Substitutions in a minibinder designed against a bacterial HPt domain-containing protein

Target, a bacterial HPt domain-containing protein: MGILKSLEIDYSYDIVEEFLSHYTLMCDLMEPLIINLARHDRYGSNISELFRIFHNIKSAAGFMRLDPIIKLTTLAEEICGEARDLQGPANEDFVDWLLLLSDQFNRYKNDIENDAEFFSPLDANIVKIPQKLDV

Starting minibinder: NEYKELKKALKNFETDDDEVIRLIDLVIPLFDDYEDAIDSDDPERIEAQKNYLIKLLERLAKKLPGNGEARELIIRAIEHLRR

Backbone model:
């Protein structure tokens, strides 16, 4: 029995459908926000919005006990929390790292939607957290 | 704002029901994000977050005591969200 069917048993079809709709919207918002962190005039508003997106995904995954998503959003939230204290703009390494996270969140989405038995493994490059985030 | 009383009641709500705790922990930040989505005038985000909130609030209301203040506030919040 895969991830999707397990969720539907525990939380009902309606709630799982709304979770996936919300998760998909959050994933779709990530990439343009991430790319524009490299712009000085967009950094502050975009990093704050990314922090909120990761926090919302973390809470939604926490409700459904989706451990890989909880762990990834916990890391994303921590790094974006630090980044909110910076003036920006984001450097290339930070943008590239965030795009790796976005790709991973989309892989997790596909795993759920396809009723996979297990979540896909974490991209090994995600553990290589940039030491400097701004230029 | 329209949801301030509910958020306060949920933050103070004491229970040992793990699902209720996790549901409250989700609902409170979703209200904050919904309010931010309204301020940014993003209709797709507003609609998605509204629909999610309504379903979560309906589940939460079923798990709360029928004579409690928190349940009353949830019902009013659902009515307001549907307007």

All structures and effects on binding described here were computed by a prediction model, and are presumably reasonable estimates rather than measurements.

(1) The starting binder received E to R at position 19 and L to V at position 26. This candidate's predicted grip on the target was far looser than before. In the binder's second helix, E19 had rested against target F63, and L26 against target S59, A60 and F63. The candidate could not be placed reliably, so its contacts were unknown. Valine may have been too short for this patch, or arginine may have been repelled by target R65. The starting design remained the current lead.

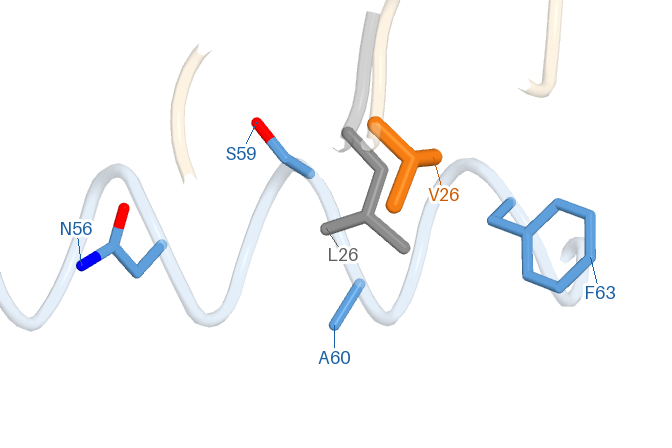
L to V at position 26, overlaid on the earlier pose, with the old side chain gray, the new one orange and target N56, S59, A60 and F63 blue. Each close-up shows one of several predicted models, with close polar atoms joined by dashes; the description keeps to bonds found in a majority of the models.

(2) For the candidate with D to Y at position 25 and R to I at position 45, predicted binding deteriorated sharply. Binder D25 had only grazed target S59, whereas R45, in the third helix, had lain against target L25 and L29 and formed a salt bridge with target E49. No dependable pose emerged. Isoleucine lacks arginine's reach and charge, a plausible cause, although the bulky tyrosine could also have contributed. Neither substitution was kept.

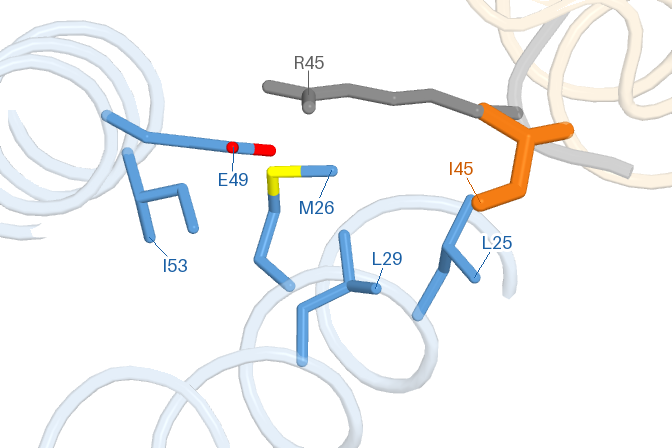
R to I at position 45, overlaid on the earlier pose, with target L25, M26, L29, E49 and I53.

(3) Under E to F at position 44, modelled binding was better. This third-helix position made no persistent contact with the target as either glutamate or phenylalanine, so the contacts did not explain the gain. The candidate became the current lead.

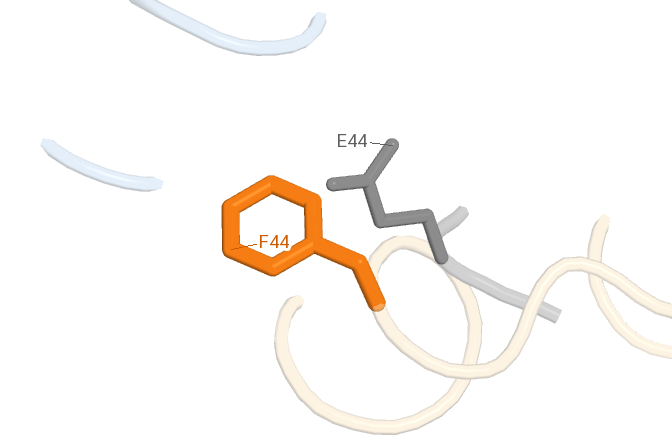
E to F at position 44, with no target residue near enough to draw.

(4) With L to W at position 56 and R to I at position 59, the computed grip was looser than the current lead's. Both positions lay in the third helix. Binder L56 had touched target F63, while R59 had hydrogen bonded to the backbone of target D10 and Y11 and leaned on target Y11 and I15. In the candidate the pose shifted, with W56 meeting target I15 and E18, and I59 meeting only E18. Binder E19 left target F63 for I15 and hydrogen bonds with S12, binder D18 lost its salt bridge with target R65, and binder L26 lost target A60. Isoleucine cannot supply arginine's hydrogen bonds, and tryptophan's bulk may have encouraged the shift. The pair was discarded.

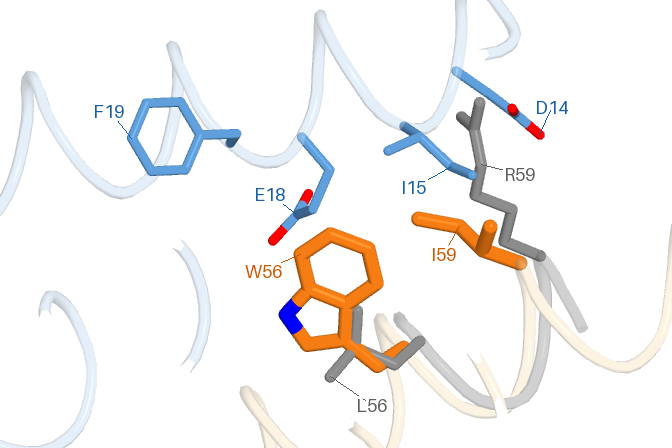
L to W at position 56 and R to I at position 59, with the old binder overlaid on the new pose beside target D14, I15, E18 and F19.

(5) For A to F at position 48, binding was predicted to deteriorate greatly. The alanine, in the third helix, had sat just within reach of target E18, S21 and L25. The candidate had no reliable pose, which suggested that the gap was too small for an aromatic ring. The current lead stood.

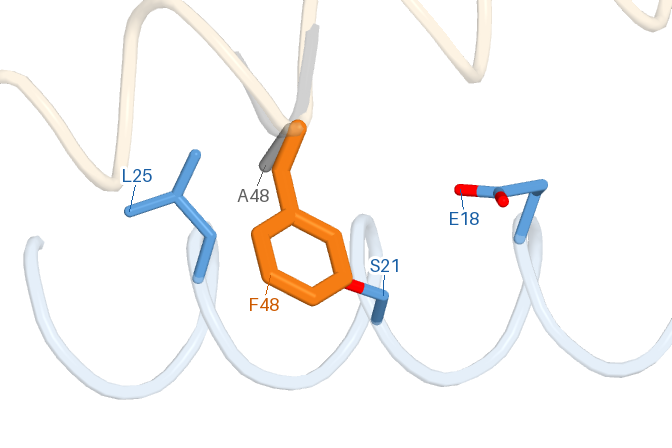
A to F at position 48, overlaid on the earlier pose, with target E18, S21 and L25.

(6) Under D to Q at position 33 and D to R at position 36, predicted binding was better. In the second helix, D33 had hydrogen bonded to target N56, whereas the longer, neutral Q33 rested against both target M26 and N56. Binder D36 had formed a salt bridge with target R52; R36 paired with target E49 instead and lay against both residues, despite sharing the charge of R52. Elsewhere, binder D25 gained a backbone hydrogen bond to target S59, while binder L30 and K55 lost contact with target H22 and E18, respectively. Longer side chains may have spanned this part of the interface more easily, though neither substitution was tried alone. Both were carried forward.

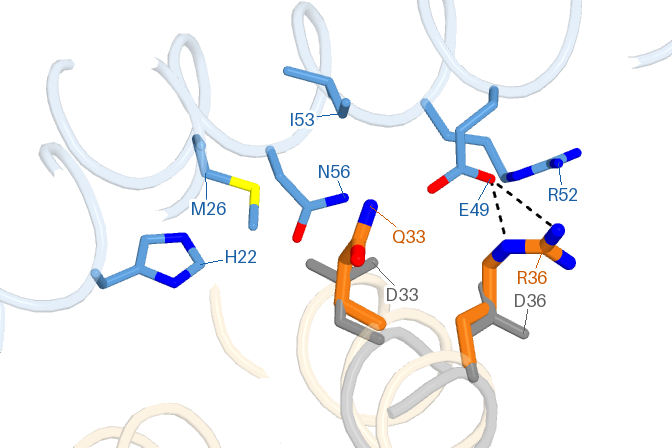
D to Q at position 33 and D to R at position 36, with target H22, M26, E49, R52, I53 and N56.

(7) With A to V at position 48 and Y to F at position 52, the modelled grip was tighter than before. In the third helix, A48 had only brushed target E18 and S21, whereas V48 settled against target S21 and L25. Binder F52 kept the tyrosine's contacts with target E18, F19 and H22. Binder R36 no longer pressed against target E49, although their salt bridge survived. Valine plausibly filled a gap too small for phenylalanine, but removing the hydroxyl at position 52 may also have helped. This candidate became the current lead.

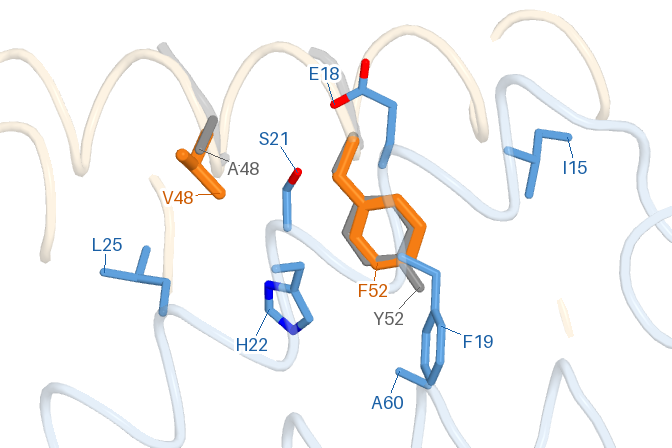
A to V at position 48 and Y to F at position 52, with target residues including E18, F19, S21, H22 and L25.

(8) For K to E at position 8 and R to S at position 71, predicted binding persisted essentially unchanged. These positions, in the binder's first and fourth helices, had no lasting target contact before or after. The substitutions were not retained.

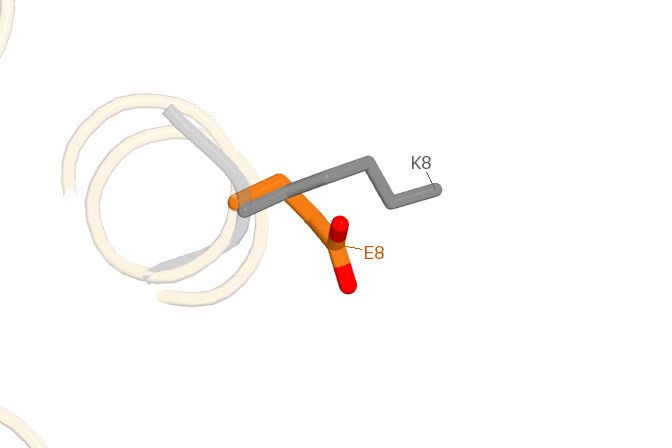
K to E at position 8, with no target residue in drawing range.

(9) Under K to M at position 55, computed binding was far worse. The lysine, in the third helix, had lain against target D14 and formed a salt bridge with it. Methionine touched target D14, I15 and E18 but had no charge to pair. Binder R59 also lost its hydrogen bond to the backbone of target D10 and its packing against Y11. Broader contact apparently could not replace a positive charge beside this acidic stretch, and lysine was kept.

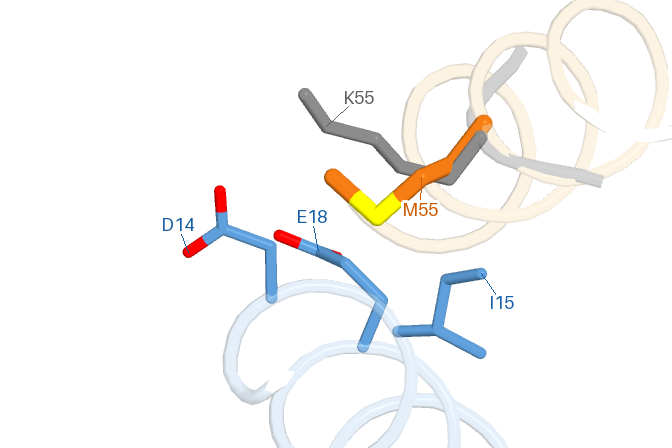
K to M at position 55, with target D14, I15 and E18.

(10) With E to L at position 19 and P to E at position 29, the predicted grip was looser than before. In the second helix, L19 kept the contact with target F63 and added Y11, while E29 met target N56 and S59 in place of the proline's partner, H55. Binder F44 reached target L25 and binder K55 regained target E18, but R59 again lost its hydrogen bond to target D10 and its packing against Y11. Those losses, or a change in helix shape on removing proline, may have outweighed the new contacts. The current lead was unchanged.

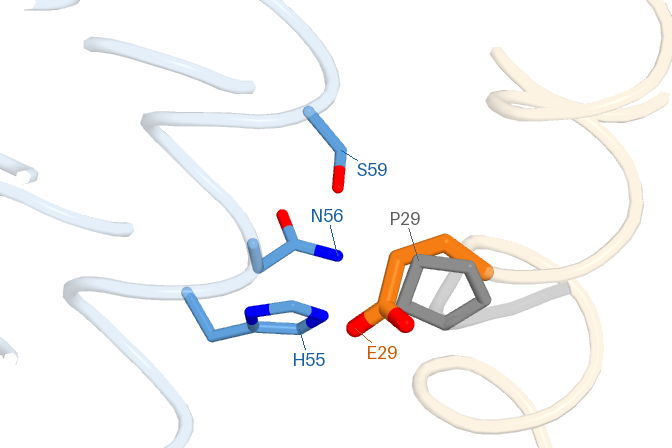
P to E at position 29, with target H55, N56 and S59.

(11) For K to D at position 4, binding was expected to remain about the same. Neither side chain made steady contact with the target from this first-helix position. Binder R36 regained close contact with target E49, without evident benefit, and the substitution was set aside.

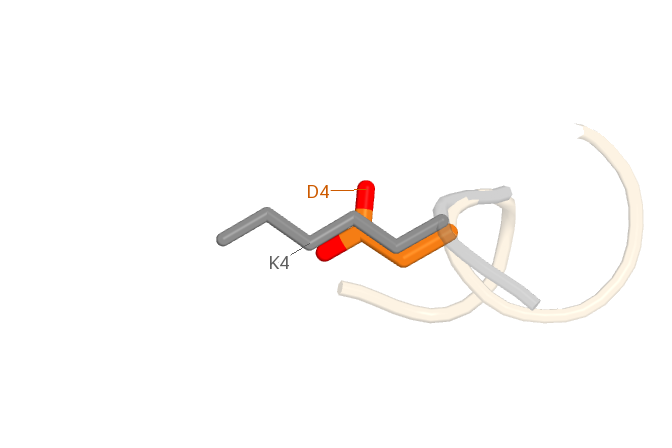
K to D at position 4, with no target residue close enough to show.

(12) Under K to E at position 11, modelled binding was essentially unaffected. This first-helix position stayed clear of sustained target contact with either charge, which probably explained its tolerance. The substitution was not adopted.

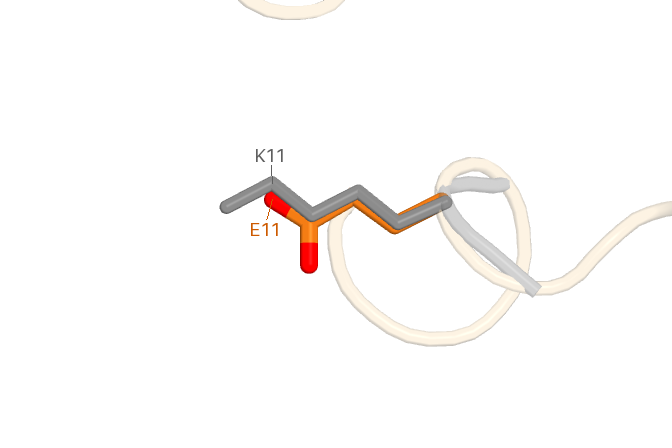
K to E at position 11, with no target residue near enough to appear.

(13) With L to A at position 23 and F to K at position 44, the computed grip was about as tight as before. Binder A23, in the second helix, still touched target F63 as leucine had, position 44 still lacked a steady partner, and binder L30 regained target H22. Phenylalanine at position 44 therefore seemed dispensable in this setting, although opposing effects of the two substitutions could not be excluded. Neither was carried forward.

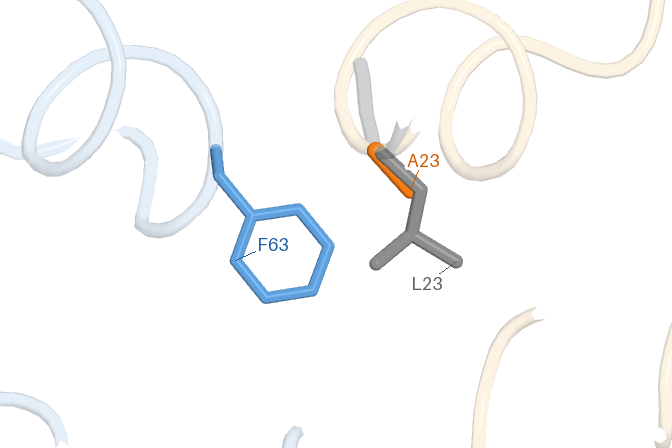
L to A at position 23, with target F63.

(14) For I to V at position 38 and G to D at position 66, predicted binding persisted with little change. Neither binder position, one in the second helix and the other in a loop, engaged the target consistently before or after. The current lead was retained.

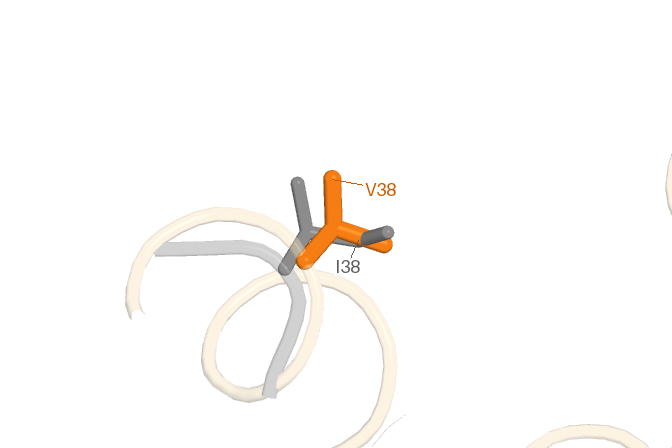
I to V at position 38, with no target residue close enough to draw.

(15) Under R to L at position 36 and K to Y at position 55, modelled binding was far worse. The substitutions removed the binder's charges from two salt bridges, R36 with target E49 and K55 with target D14, and no trustworthy pose remained. Given the earlier result with methionine, losing the lysine may have been sufficient, so the effect of leucine was unresolved. Both were discarded.

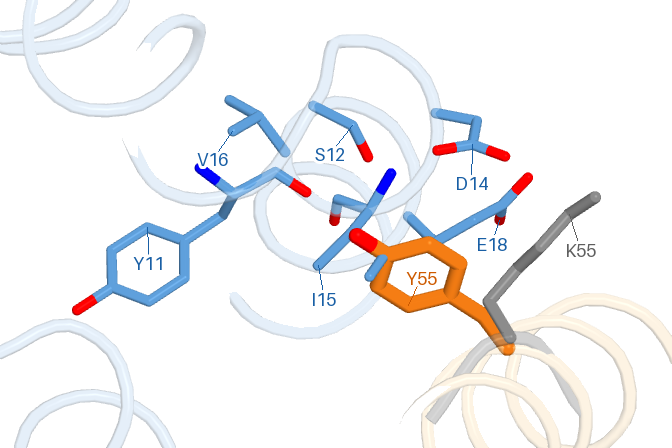
K to Y at position 55, overlaid on the earlier pose, with target residues including Y11, D14, I15 and E18.

(16) With L to I at position 26 and L to F at position 56, the predicted grip was far looser than before. The two binder leucines had converged on target F63 from neighboring helices, with L26 also covering target S59 and A60. The candidate could not be positioned with confidence. Both replacements were hydrophobic, which pointed to shape as the problem: isoleucine, like the valine tried earlier, branches next to the backbone, and phenylalanine, like tryptophan, is bulkier than leucine. Either could have been responsible, and neither was kept.

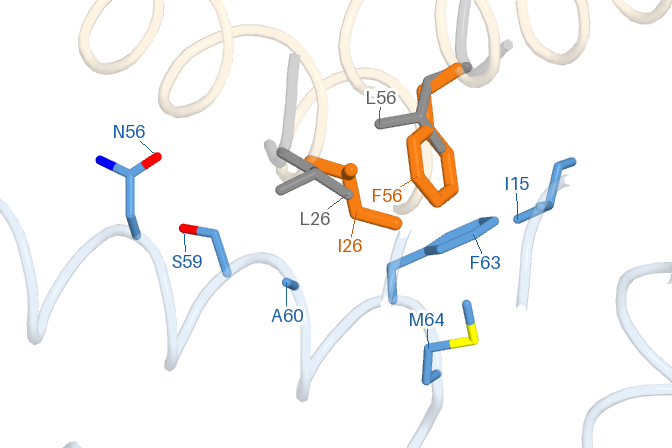
L to I at position 26 and L to F at position 56, overlaid on the earlier pose, with target I15, N56, S59, A60, F63 and M64.

(17) For D to G at position 25, computed binding stayed about the same. Both residues only skimmed target S59 from the second helix, suggesting that the aspartate side chain contributed little. Binder V48 gained a contact with target H22, but the candidate did not replace the current lead.

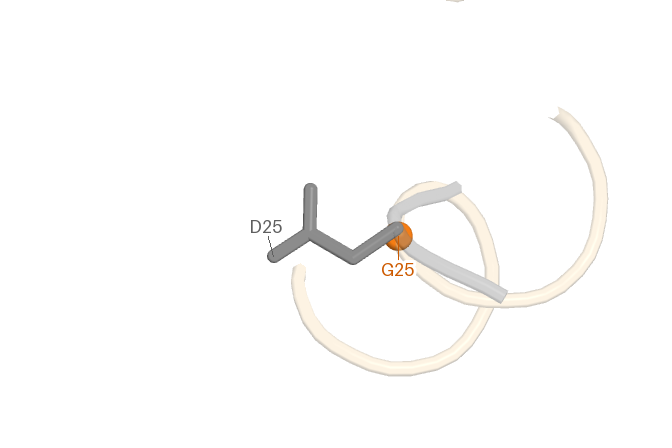
D to G at position 25, with no target residue within drawing distance.

The best design was candidate 7, which was predicted to bind far better than the starting design and had a confidently modelled interface. It carried D to Q at position 33, D to R at position 36, E to F at position 44, A to V at position 48 and Y to F at position 52.

Final minibinder: NEYKELKKALKNFETDDDEVIRLIDLVIPLFDQYERAIDSDDPFRIEVQKNFLIKLLERLAKKLPGNGEARELIIRAIEHLRR

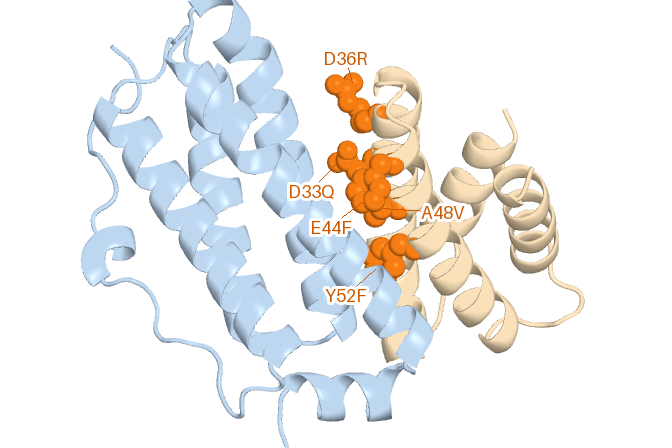
The whole final complex, with the target pale blue, the binder pale orange and side chains that differ from the start as orange spheres.

The predictions favored a binder whose second and third helices combined closely fitted hydrophobic contacts with flanking salt bridges. Binder E19, R22, L23, L26 and L56 surrounded target F63, with leucine preferred at positions 26 and 56, although alternatives appeared only in paired substitutions. A small hydrophobic side chain at position 48 and an aromatic ring at position 52 suited the target helix from E18 to L25, where binder Q49 also hydrogen bonded to target H22. Binder P29 met target H55, and the longer polar pair Q33 and R36 was favored over two aspartates. The benefit of F44 remained unexplained.

Among charged positions, the predictions most clearly favored lysine at position 55, opposite target D14. The best design also paired binder R36 and R45 with target E49, binder D18 with target R65, and binder R59 with the backbone of target D10 and Y11. Single substitutions argued against an aromatic ring at position 48 and against trading the charge at position 55 for hydrophobic contact. Paired substitutions argued, less certainly, against valine or isoleucine at position 26, aromatics at position 56, isoleucine at position 45 or 59, and replacement of E19 or P29. Charge reversals in the binder's first helix made little predicted difference.